A tyrosine flanked by lysines and arginines stands out on one helix of the target, a TrmB N-terminal domain-containing transcription regulator from Candidatus Pacearchaeota. Facing it is a 65-residue minibinder with three helices. None of these binders has been made or tested, and all structures and binding outcomes are computed.

Target sequence: MIKGYNKYEELAEYLHGFYTLQTLADRLKVSRTKAIYVIHRLRKLGFVKTTYGAGNKRLYNISLRNKQKGISYTEVINNSAPSPGLKLTESTEPYYIHDRKPSNEETLIYAIKQRDVRFIIASLVLFRKINNWSLLYNLAKKENLVCEICVLYEVARKIVRKVKRMPKRFINLAKNNIGNKFIYIINGISSDDFKNVEKKWKVYVPLNYSDLAEYSI

Starting binder: GMTPRQERIAAVLKAALRQYERNGETDSDAEDDAIHDRLEEYVSPAEFMLVLDLLGERERREAAQ

Predicted complex (target, then binder):
């Protein structure tokens, strides 16, 4: 690990700049297949941030500085986005997490807490990547978002490819959180398209299918 | 040439490229990472690099013919 880290740290310093897959392969004089693996290794060590250029082609920003800067919740969401139309704009004062990558479970809770339709839409893809449902439940319970998670999960199951099934244990525990009154995710906004989901959890869904068109592209 | 194990590794690595080419503008880096992370459970970085070099040599040789 230590020797491999030094090798890739030196590589990141040498490369410093923006690359498509092809220009990286050309610079390193390797195949495109090998270039993808090199990008994977550099990204795992924190040296790569992916942006999108003309024609929505991936551009890899390779720099030692990327590791020092840390990662924001917005970056975690955008790294999972299935299309450019779902990418969020970074705020002028982003919340950066240093020394570790936030989990998808943490990021999902963060996105819902923004109470912003764009964050909620962009975060639906994260349900595909939930690996620790116990962690998600505990985070949601602490923030009083359990029922909100459940309604958004049901929306995600309908529109996001390969969303994993929520465990029965989660569902059973979540049913104990259903209150007597309907609550809002975003104050004053309810759904025309997801009324059955709203009734099930007593949570108004701030989305219609028309808001989710980028998931069908 | 490559051993049968090396051929299987190469096939998975080429699948990562094909996935990139199908979904490169609209897909995420996380799917690329997932393919490589799964292989890393069974394949050392040194073996990855060896297989990638052998595959590159094969492709260059075939293109020259």
């Amino acid at each position: 690990m230590i020797k491999g880290y030094n090798k890739y740290e030196e590589l990141a310093e040498y490369l410093h700049g923006f690359y498509t897959l092809q220009t990286l392969a050309d610079r390193l004089k390797v195949s495109r297949t090998k270039a993808i693996y090199v990008i994977h290794r550099l990204r795992k060590l924190g040296f790569v941030k992916t942006t999108y250029g003309a024609g929505n082609k991936r551009l890899y920003n390779i720099s030692l500085r990327n590791k020092q800067k840390g990662i924001s919740y917005t970056e975690v969401i955008n790294n999972s986005a299935p299309s450019p139309g779902l990418k969020l704009t970074e705020s002028t004062e982003p919340y950066y997490i240093h020394d570790r990558k936030p989990s998808n479970e943490e990021t999902l809770i963060y996105a819902i807490k923004q109470r912003d339709v764009r964050f909620i839409i962009a975060s639906l893809v994260l349900f595909r990547k939930i690996n620790n449902w116990s962690l998600l439940y505990n985070l949601a319970k602490k923030e009083n978002l359990v029922c909100e998670i459940c309604v958004l999960y049901e929306v995600a199951r309908k529109i996001v490819r390969k969303v994993k099934r929520m465990p029965k244990r989660f569902i059973n525990l979540a049913k104990n959180n259903i209150g007597n009154k309907f609550i809002y995710i975003i104050n004053g906004i309810s759904s025309d398209d997801f009324k059955n989901v709203e009734k099930k959890w007593k949570v108004y869904v701030p989305l219609n299918y028309s808001d989710l068109a980028e998931y069908s592209i | 040439g490559m051993t049968p194990r090396q051929e299987r590794i190469a096939a998975v690595l080429k699948a990562a490229l094909r996935q990139y080419e199908r979904n490169g503008e609209t897909d995420s880096d996380a799917e690329d990472d997932a393919i490589h992370d799964r292989l890393e459970e069974y394949v050392s970085p040194a073996e990855f690099m060896l297989v990638l070099d052998l595959l590159g040599e094969r492709e260059r040789r075939e293109a020259a013919q």

That tyrosine is the target's Tyr37, which meets binder His36 from helix 2 and Phe48, Met49 and Leu52 from helix 3. Acidic side chains on binder helix 2 pair with target Arg43, Lys44 and Arg58, while helix 1 rests against target Leu21, Arg32 and Ile36. Every substitution is in the binder, and each variant is compared with its parent, the best design so far.

Hypothetically, would E25P/S28Y make this binder worse or better at binding the target?

Result: Worse, by prediction. In the parent's loop, Glu25 grazes target Tyr52, Asn56 and Lys57, while Ser28 hydrogen-bonds to the backbone of target Asn79 and touches Ser80. The variant cannot be placed reliably. A rigid proline or a bulky tyrosine might disturb the loop, but their effects cannot be separated.

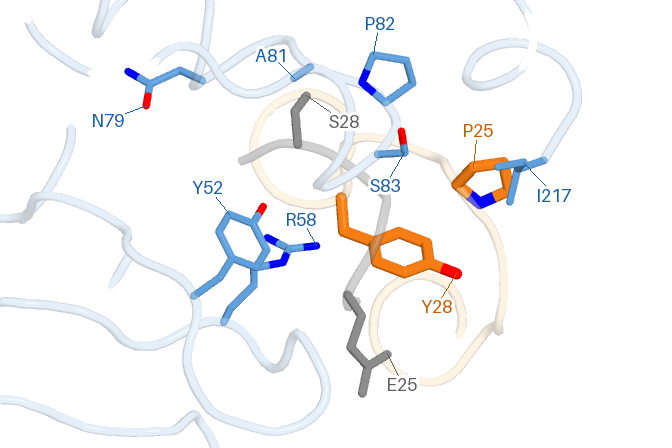
E25P/S28Y is laid onto the parent's pose near target Tyr52, Arg58 and Asn79, with old side chains gray, new ones orange and target residues blue. Throughout, dashed lines are the polar contacts of just the one model drawn; the discussion ignores those that don't recur across predictions.

Suppose someone swaps in E31D. Would that be an upgrade for binding?

Result: No, the prediction is more of a wash. Glu31 on binder helix 2 forms a salt bridge with target Arg128, whereas the shorter aspartate makes no lasting contact. That bridge seems to contribute little.

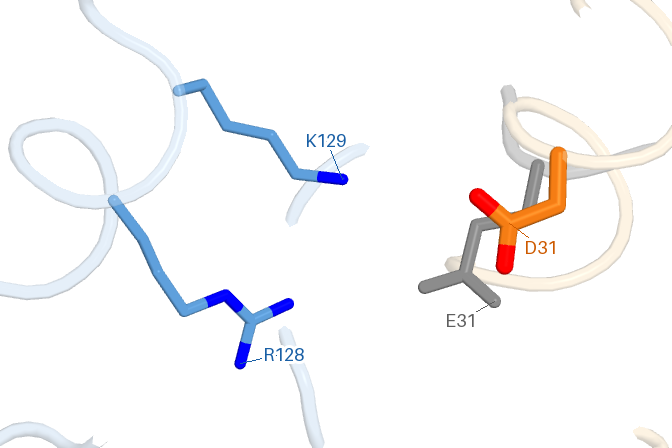
E31D is shown with target Arg128 and Lys129.

T26Y/H36L: good idea or bad idea for binding?

Result: Neither, really; predicted binding holds steady. Binder loop residue 26 trades a light touch near target Pro82 for one on Tyr52. Binder Leu36 keeps the histidine's contact with target His40 but not Tyr37. Binder Tyr20 also shifts from target Leu21 and Arg58 toward Ile39 and Tyr60, so gains may offset losses.

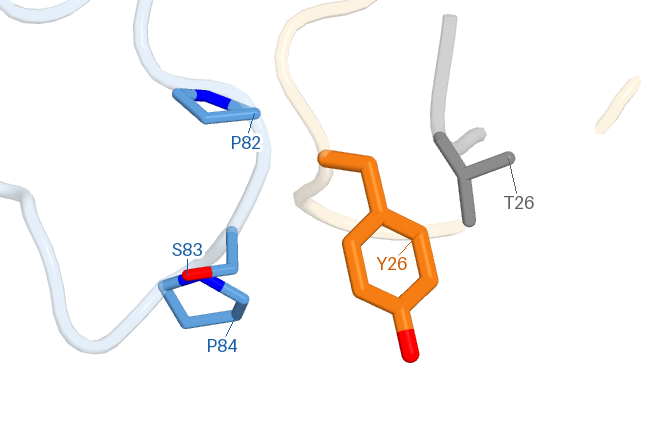
T26Y is shown with target Pro82, Ser83 and Pro84.

What is the expected binding outcome of T26V relative to the parent?

Result: Likely comparable. Binder Thr26 only skims target Ala81, Pro82 and Ser83, and valine, similar in shape but lacking the hydroxyl, only skims target Tyr52. Neither appears to supply much grip.

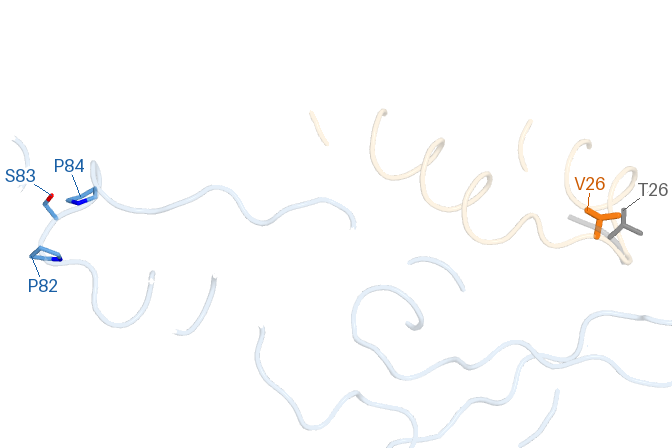
T26V is shown with target Pro82, Ser83 and Pro84.

How does predicted affinity change with E25R/H36D?

Result: It falls sharply. The parent's Glu25 lies near target Lys57, and its His36 rests against target Tyr37 and His40, but the variant has no dependable pose. Arginine might repel the lysine, or aspartate might be costly to bury against the two rings. Either substitution, or both, could be responsible.

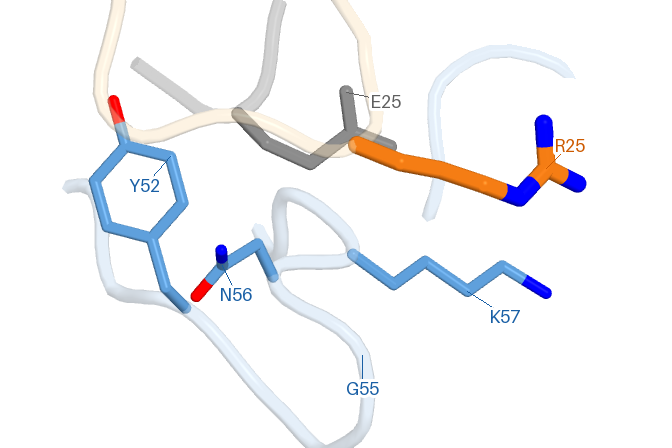
E25R is shown with target Tyr52, Asn56 and Lys57.

Would Y20W/E40S make binding worse or better?

Result: Neither, as modelled. On binder helix 1, tryptophan keeps the tyrosine's contacts with target Leu21 and Arg58 but loses Ile36. On helix 2, serine gives up Glu40's hydrogen bond to target His40 and salt bridge with Lys44. The contacts do not explain why these losses are tolerated.

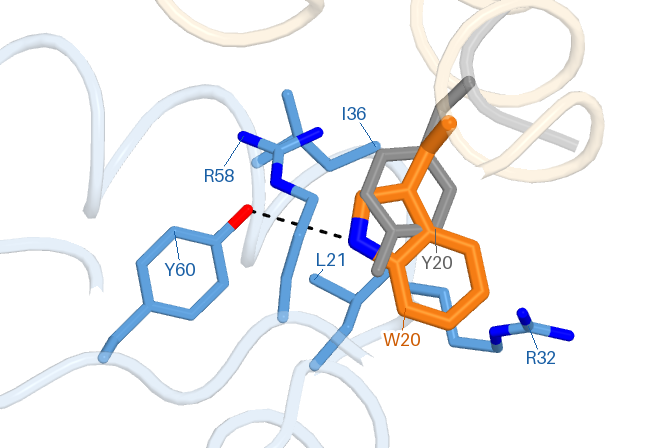
Y20W is shown with target Leu21, Ile36 and Arg58.

Suppose D53F goes in. Is that an upgrade?

Result: No, a predicted downgrade. Asp53 on binder helix 3 pairs with target Lys34, and the variant's placement is uncertain. Phenylalanine cannot form that salt bridge, so the likely cost is trading a matched charge for an oily ring.

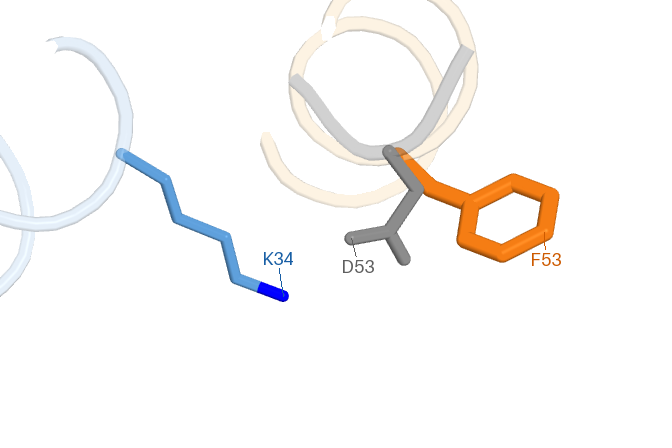
D53F is laid onto the parent's pose beside target Lys34.

Is T26I/M49Y a good idea or a bad one for binding?

Result: Neither; computed binding stays about level. In the binder's loop, Ile26 reaches target Pro84, where threonine only brushes the neighbouring residues. On helix 3, Tyr49 retains methionine's contacts with target Lys34 and Tyr37 and adds a hydrogen bond to Tyr8. Extra contacts need not mean a better design.

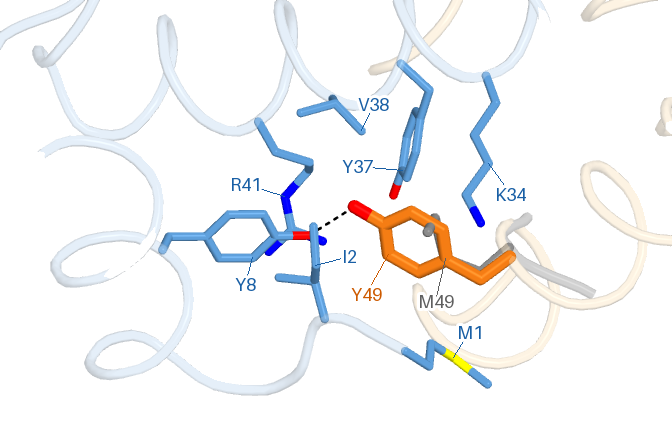
M49Y is shown with target Tyr8, Lys34 and Tyr37.

What is expected of binding with D29N, relative to the parent?

Result: It is likely impaired. Asp29 on binder helix 2 bridges target Arg43 and Arg58 and hydrogen-bonds to Thr50. No trustworthy pose emerges with asparagine, which is similar in size but neutral. Losing the salt bridges without compensation probably explains the drop.

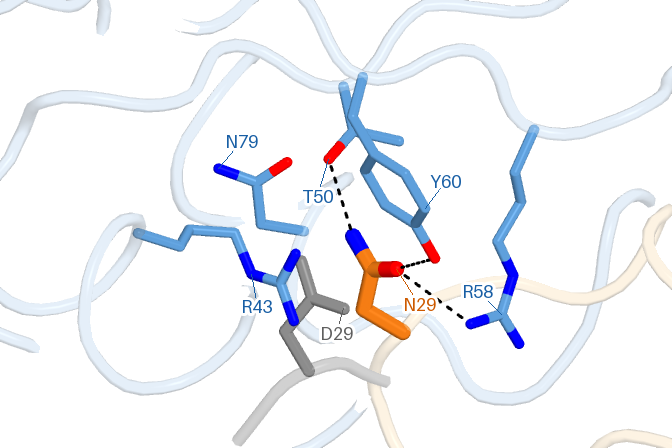
D29N is shown with target Arg43, Thr50 and Arg58.

What happens to predicted affinity with L17Q/D27G?

Result: It rises, and this variant becomes the parent. On binder helix 1, Leu17 lies against target Arg32 and Ile36; glutamine keeps Ile36 and both touches and hydrogen-bonds to Thr33. In the loop, Asp27 hardly reaches target Arg58, whereas Gly27 hydrogen-bonds to it through the backbone, perhaps helped by glycine's flexibility. Neither substitution can be credited alone.

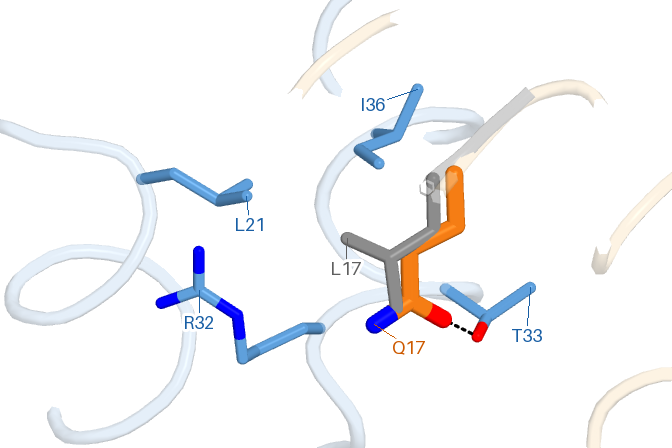
L17Q is shown with target Arg32, Thr33 and Ile36.

On this new parent, would D29N make binding worse or better?

Result: Worse again, in the prediction. This time there is a pose: binder Asn29 hydrogen-bonds to target Arg43, Thr50 and Arg58, but aspartate's salt bridges are gone. Neutral hydrogen bonds to the same partners appear to be a poor substitute for charge pairing.

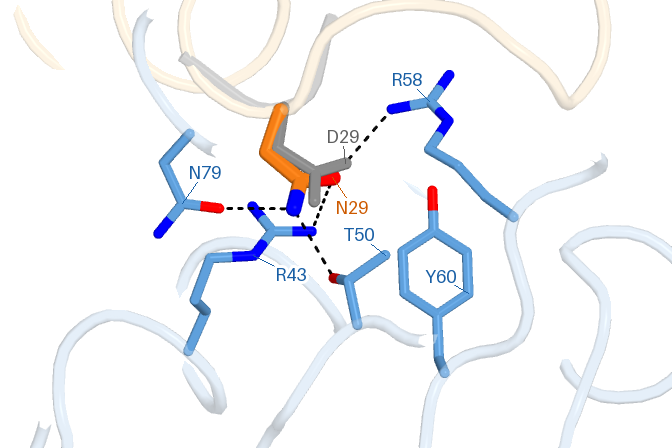
D29N is shown with target Arg43, Thr50 and Arg58, the parent laid onto the variant's pose.

Suppose someone swaps in H36L alone. Would binding get an upgrade?

Result: No, it is computed to be a wash. Leucine again keeps target His40 and loses the histidine's contact with Tyr37. Binder Glu40 loses a hydrogen bond to that tyrosine, while the binder's loop gains contacts with target Lys57 and Arg58, which may balance things.

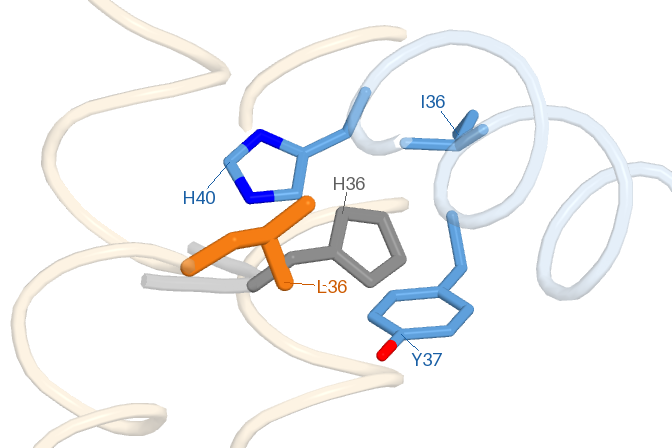
H36L is shown with target Ile36, Tyr37 and His40.

How about E21L: good idea or bad idea?

Result: Neither, as expected binding hardly moves. Glu21 on binder helix 1 pairs with target Arg32, and leucine finds no stable partner. The bridge may be dispensable, or a new backbone hydrogen bond between binder Glu25 and target Arg58 may make up for it.

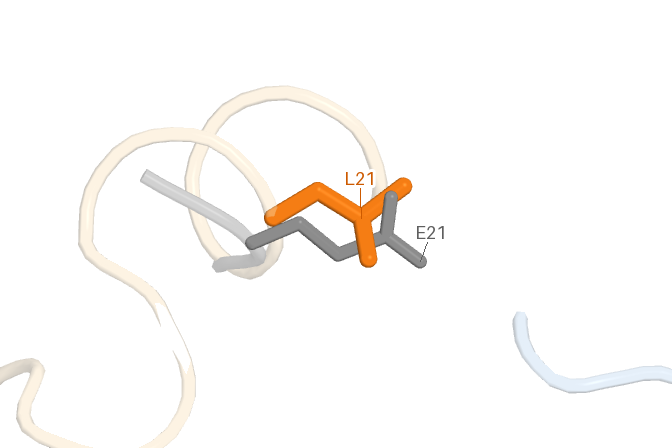
E21L is shown with the parent laid onto the variant's pose and no target residue near enough to draw.

Relative to the parent, what binding outcome is expected from D29L?

Result: Likely comparable. Leucine forfeits aspartate's salt bridges and hydrogen bond, but nestles against target Arg43, Thr50, Arg58, Asp99 and Arg100. Binder Asp33 leaves target His40 and gains a bridge to Arg100, and binder Asp37 bonds to target Tyr95. This rearrangement may repay the lost charge in a way that asparagine does not.

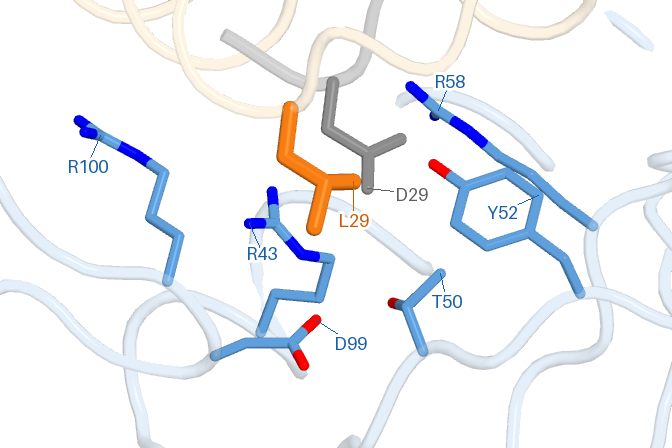
D29L is shown with target Arg43, Arg58, Asp99 and Arg100, the parent laid onto the variant's pose.

How does predicted affinity respond to F48I?

Result: It rises greatly, and the substitution is carried forward. Both side chains contact target Tyr37 from binder helix 3, but with isoleucine, new contacts appear nearby: binder His36 meets target Ile36, binder Glu40 lies against target Tyr37, and binder Pro45 reaches target Arg41. The smaller, branched side chain plausibly lets helices 2 and 3 settle closer to the target.

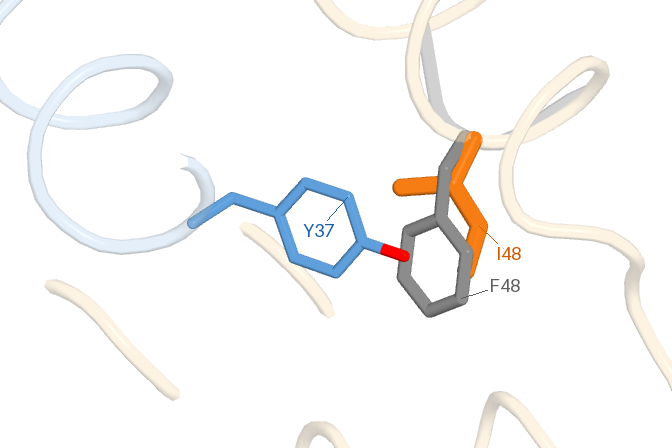
F48I is shown with target Tyr37.

Hypothetically, would D33S leave binding better or worse?

Result: Neither, by prediction. Asp33 on binder helix 2 touches and hydrogen-bonds to target His40 and forms a salt bridge with Arg43. Serine hydrogen-bonds to both, suggesting that a small polar group is enough here.

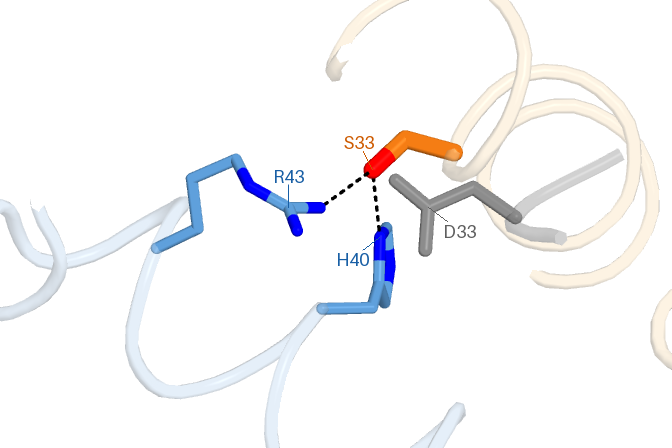
D33S is shown with target His40 and Arg43.

Suppose D32P is swapped in. Would that be an upgrade?

Result: Yes, a predicted upgrade, and it joins the parent. Binder Asp32 forms a salt bridge with target Arg58, while proline merely brushes target Ile36. Binder Glu25 gains a bridge to target Lys57, and binder Thr26 settles against target Asn56 and Lys57, though some contact with target Thr50 and His40 is lost. Sitting early in helix 2, proline may steady the preceding loop in a useful shape.

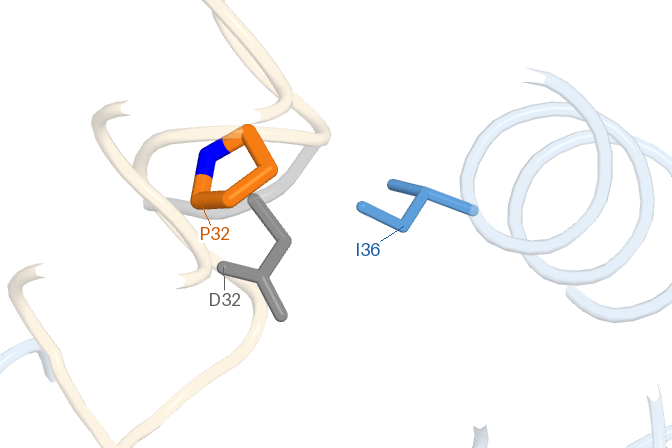
D32P is shown with target Ile36, the parent laid onto the variant's pose.

L52K: good idea or bad idea for binding?

Result: Bad idea; predicted binding drops steeply. Leu52 on binder helix 3 fits against target Thr33, Lys34 and Tyr37. Lysine keeps these neighbours and even hydrogen-bonds to the Thr33 backbone, but contacts with target Pro82 and Ile36 are lost elsewhere. Partly burying a positive charge beside the target's Lys34 probably costs much more than the bond returns.

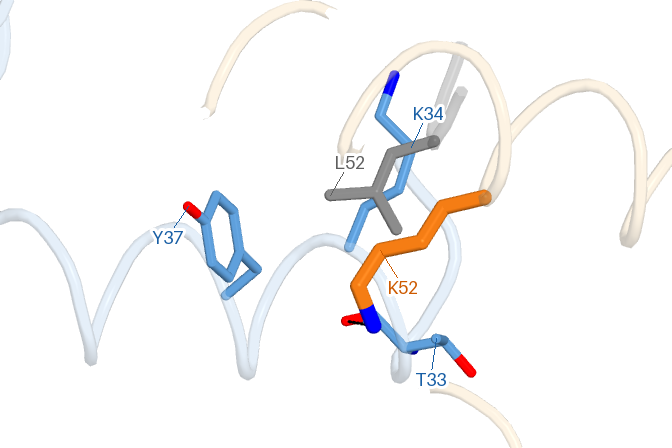
L52K is shown with target Thr33, Lys34 and Tyr37.

The best design overall carries L17Q/D27G/D32P/F48I. Its modelled interface is confident, and it is predicted to bind far better than the starting binder.

Final sequence: GMTPRQERIAAVLKAAQRQYERNGETGSDAEPDAIHDRLEEYVSPAEIMLVLDLLGERERREAAQ

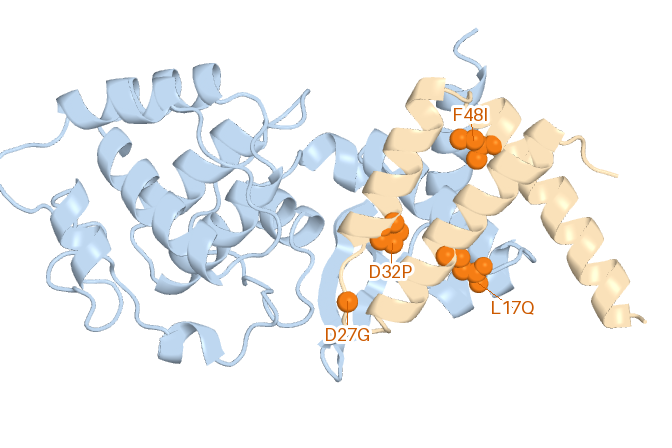
The whole final complex is shown with the target pale blue, the binder pale orange and the side chains that differ from the start as orange spheres.

What does this target want from a binder? Around target Tyr37, the predictions favor aliphatic side chains on binder helix 3: isoleucine well above phenylalanine at 48, and leucine well above lysine at 52. For the target's basic residues, they favor binder Asp53 opposite target Lys34, and binder Asp29 between target Arg43 and Arg58. Leucine is a comparable alternative at 29, with a rearranged interface.

They also favor binder Gln17 and Gly27, assessed only as a pair, which hydrogen-bond to target Thr33 and Arg58, and binder Pro32, which accompanies closer loop contact with target Asn56 and Lys57. Binder positions 21, 26, 31, 33 and 36 each accept a single substitution with little predicted effect, so not every salt bridge needs preserving.

The binder substitutions to avoid, on these predictions, are lysine at 52, asparagine at 29 and phenylalanine at 53, along with the combinations E25P/S28Y and E25R/H36D.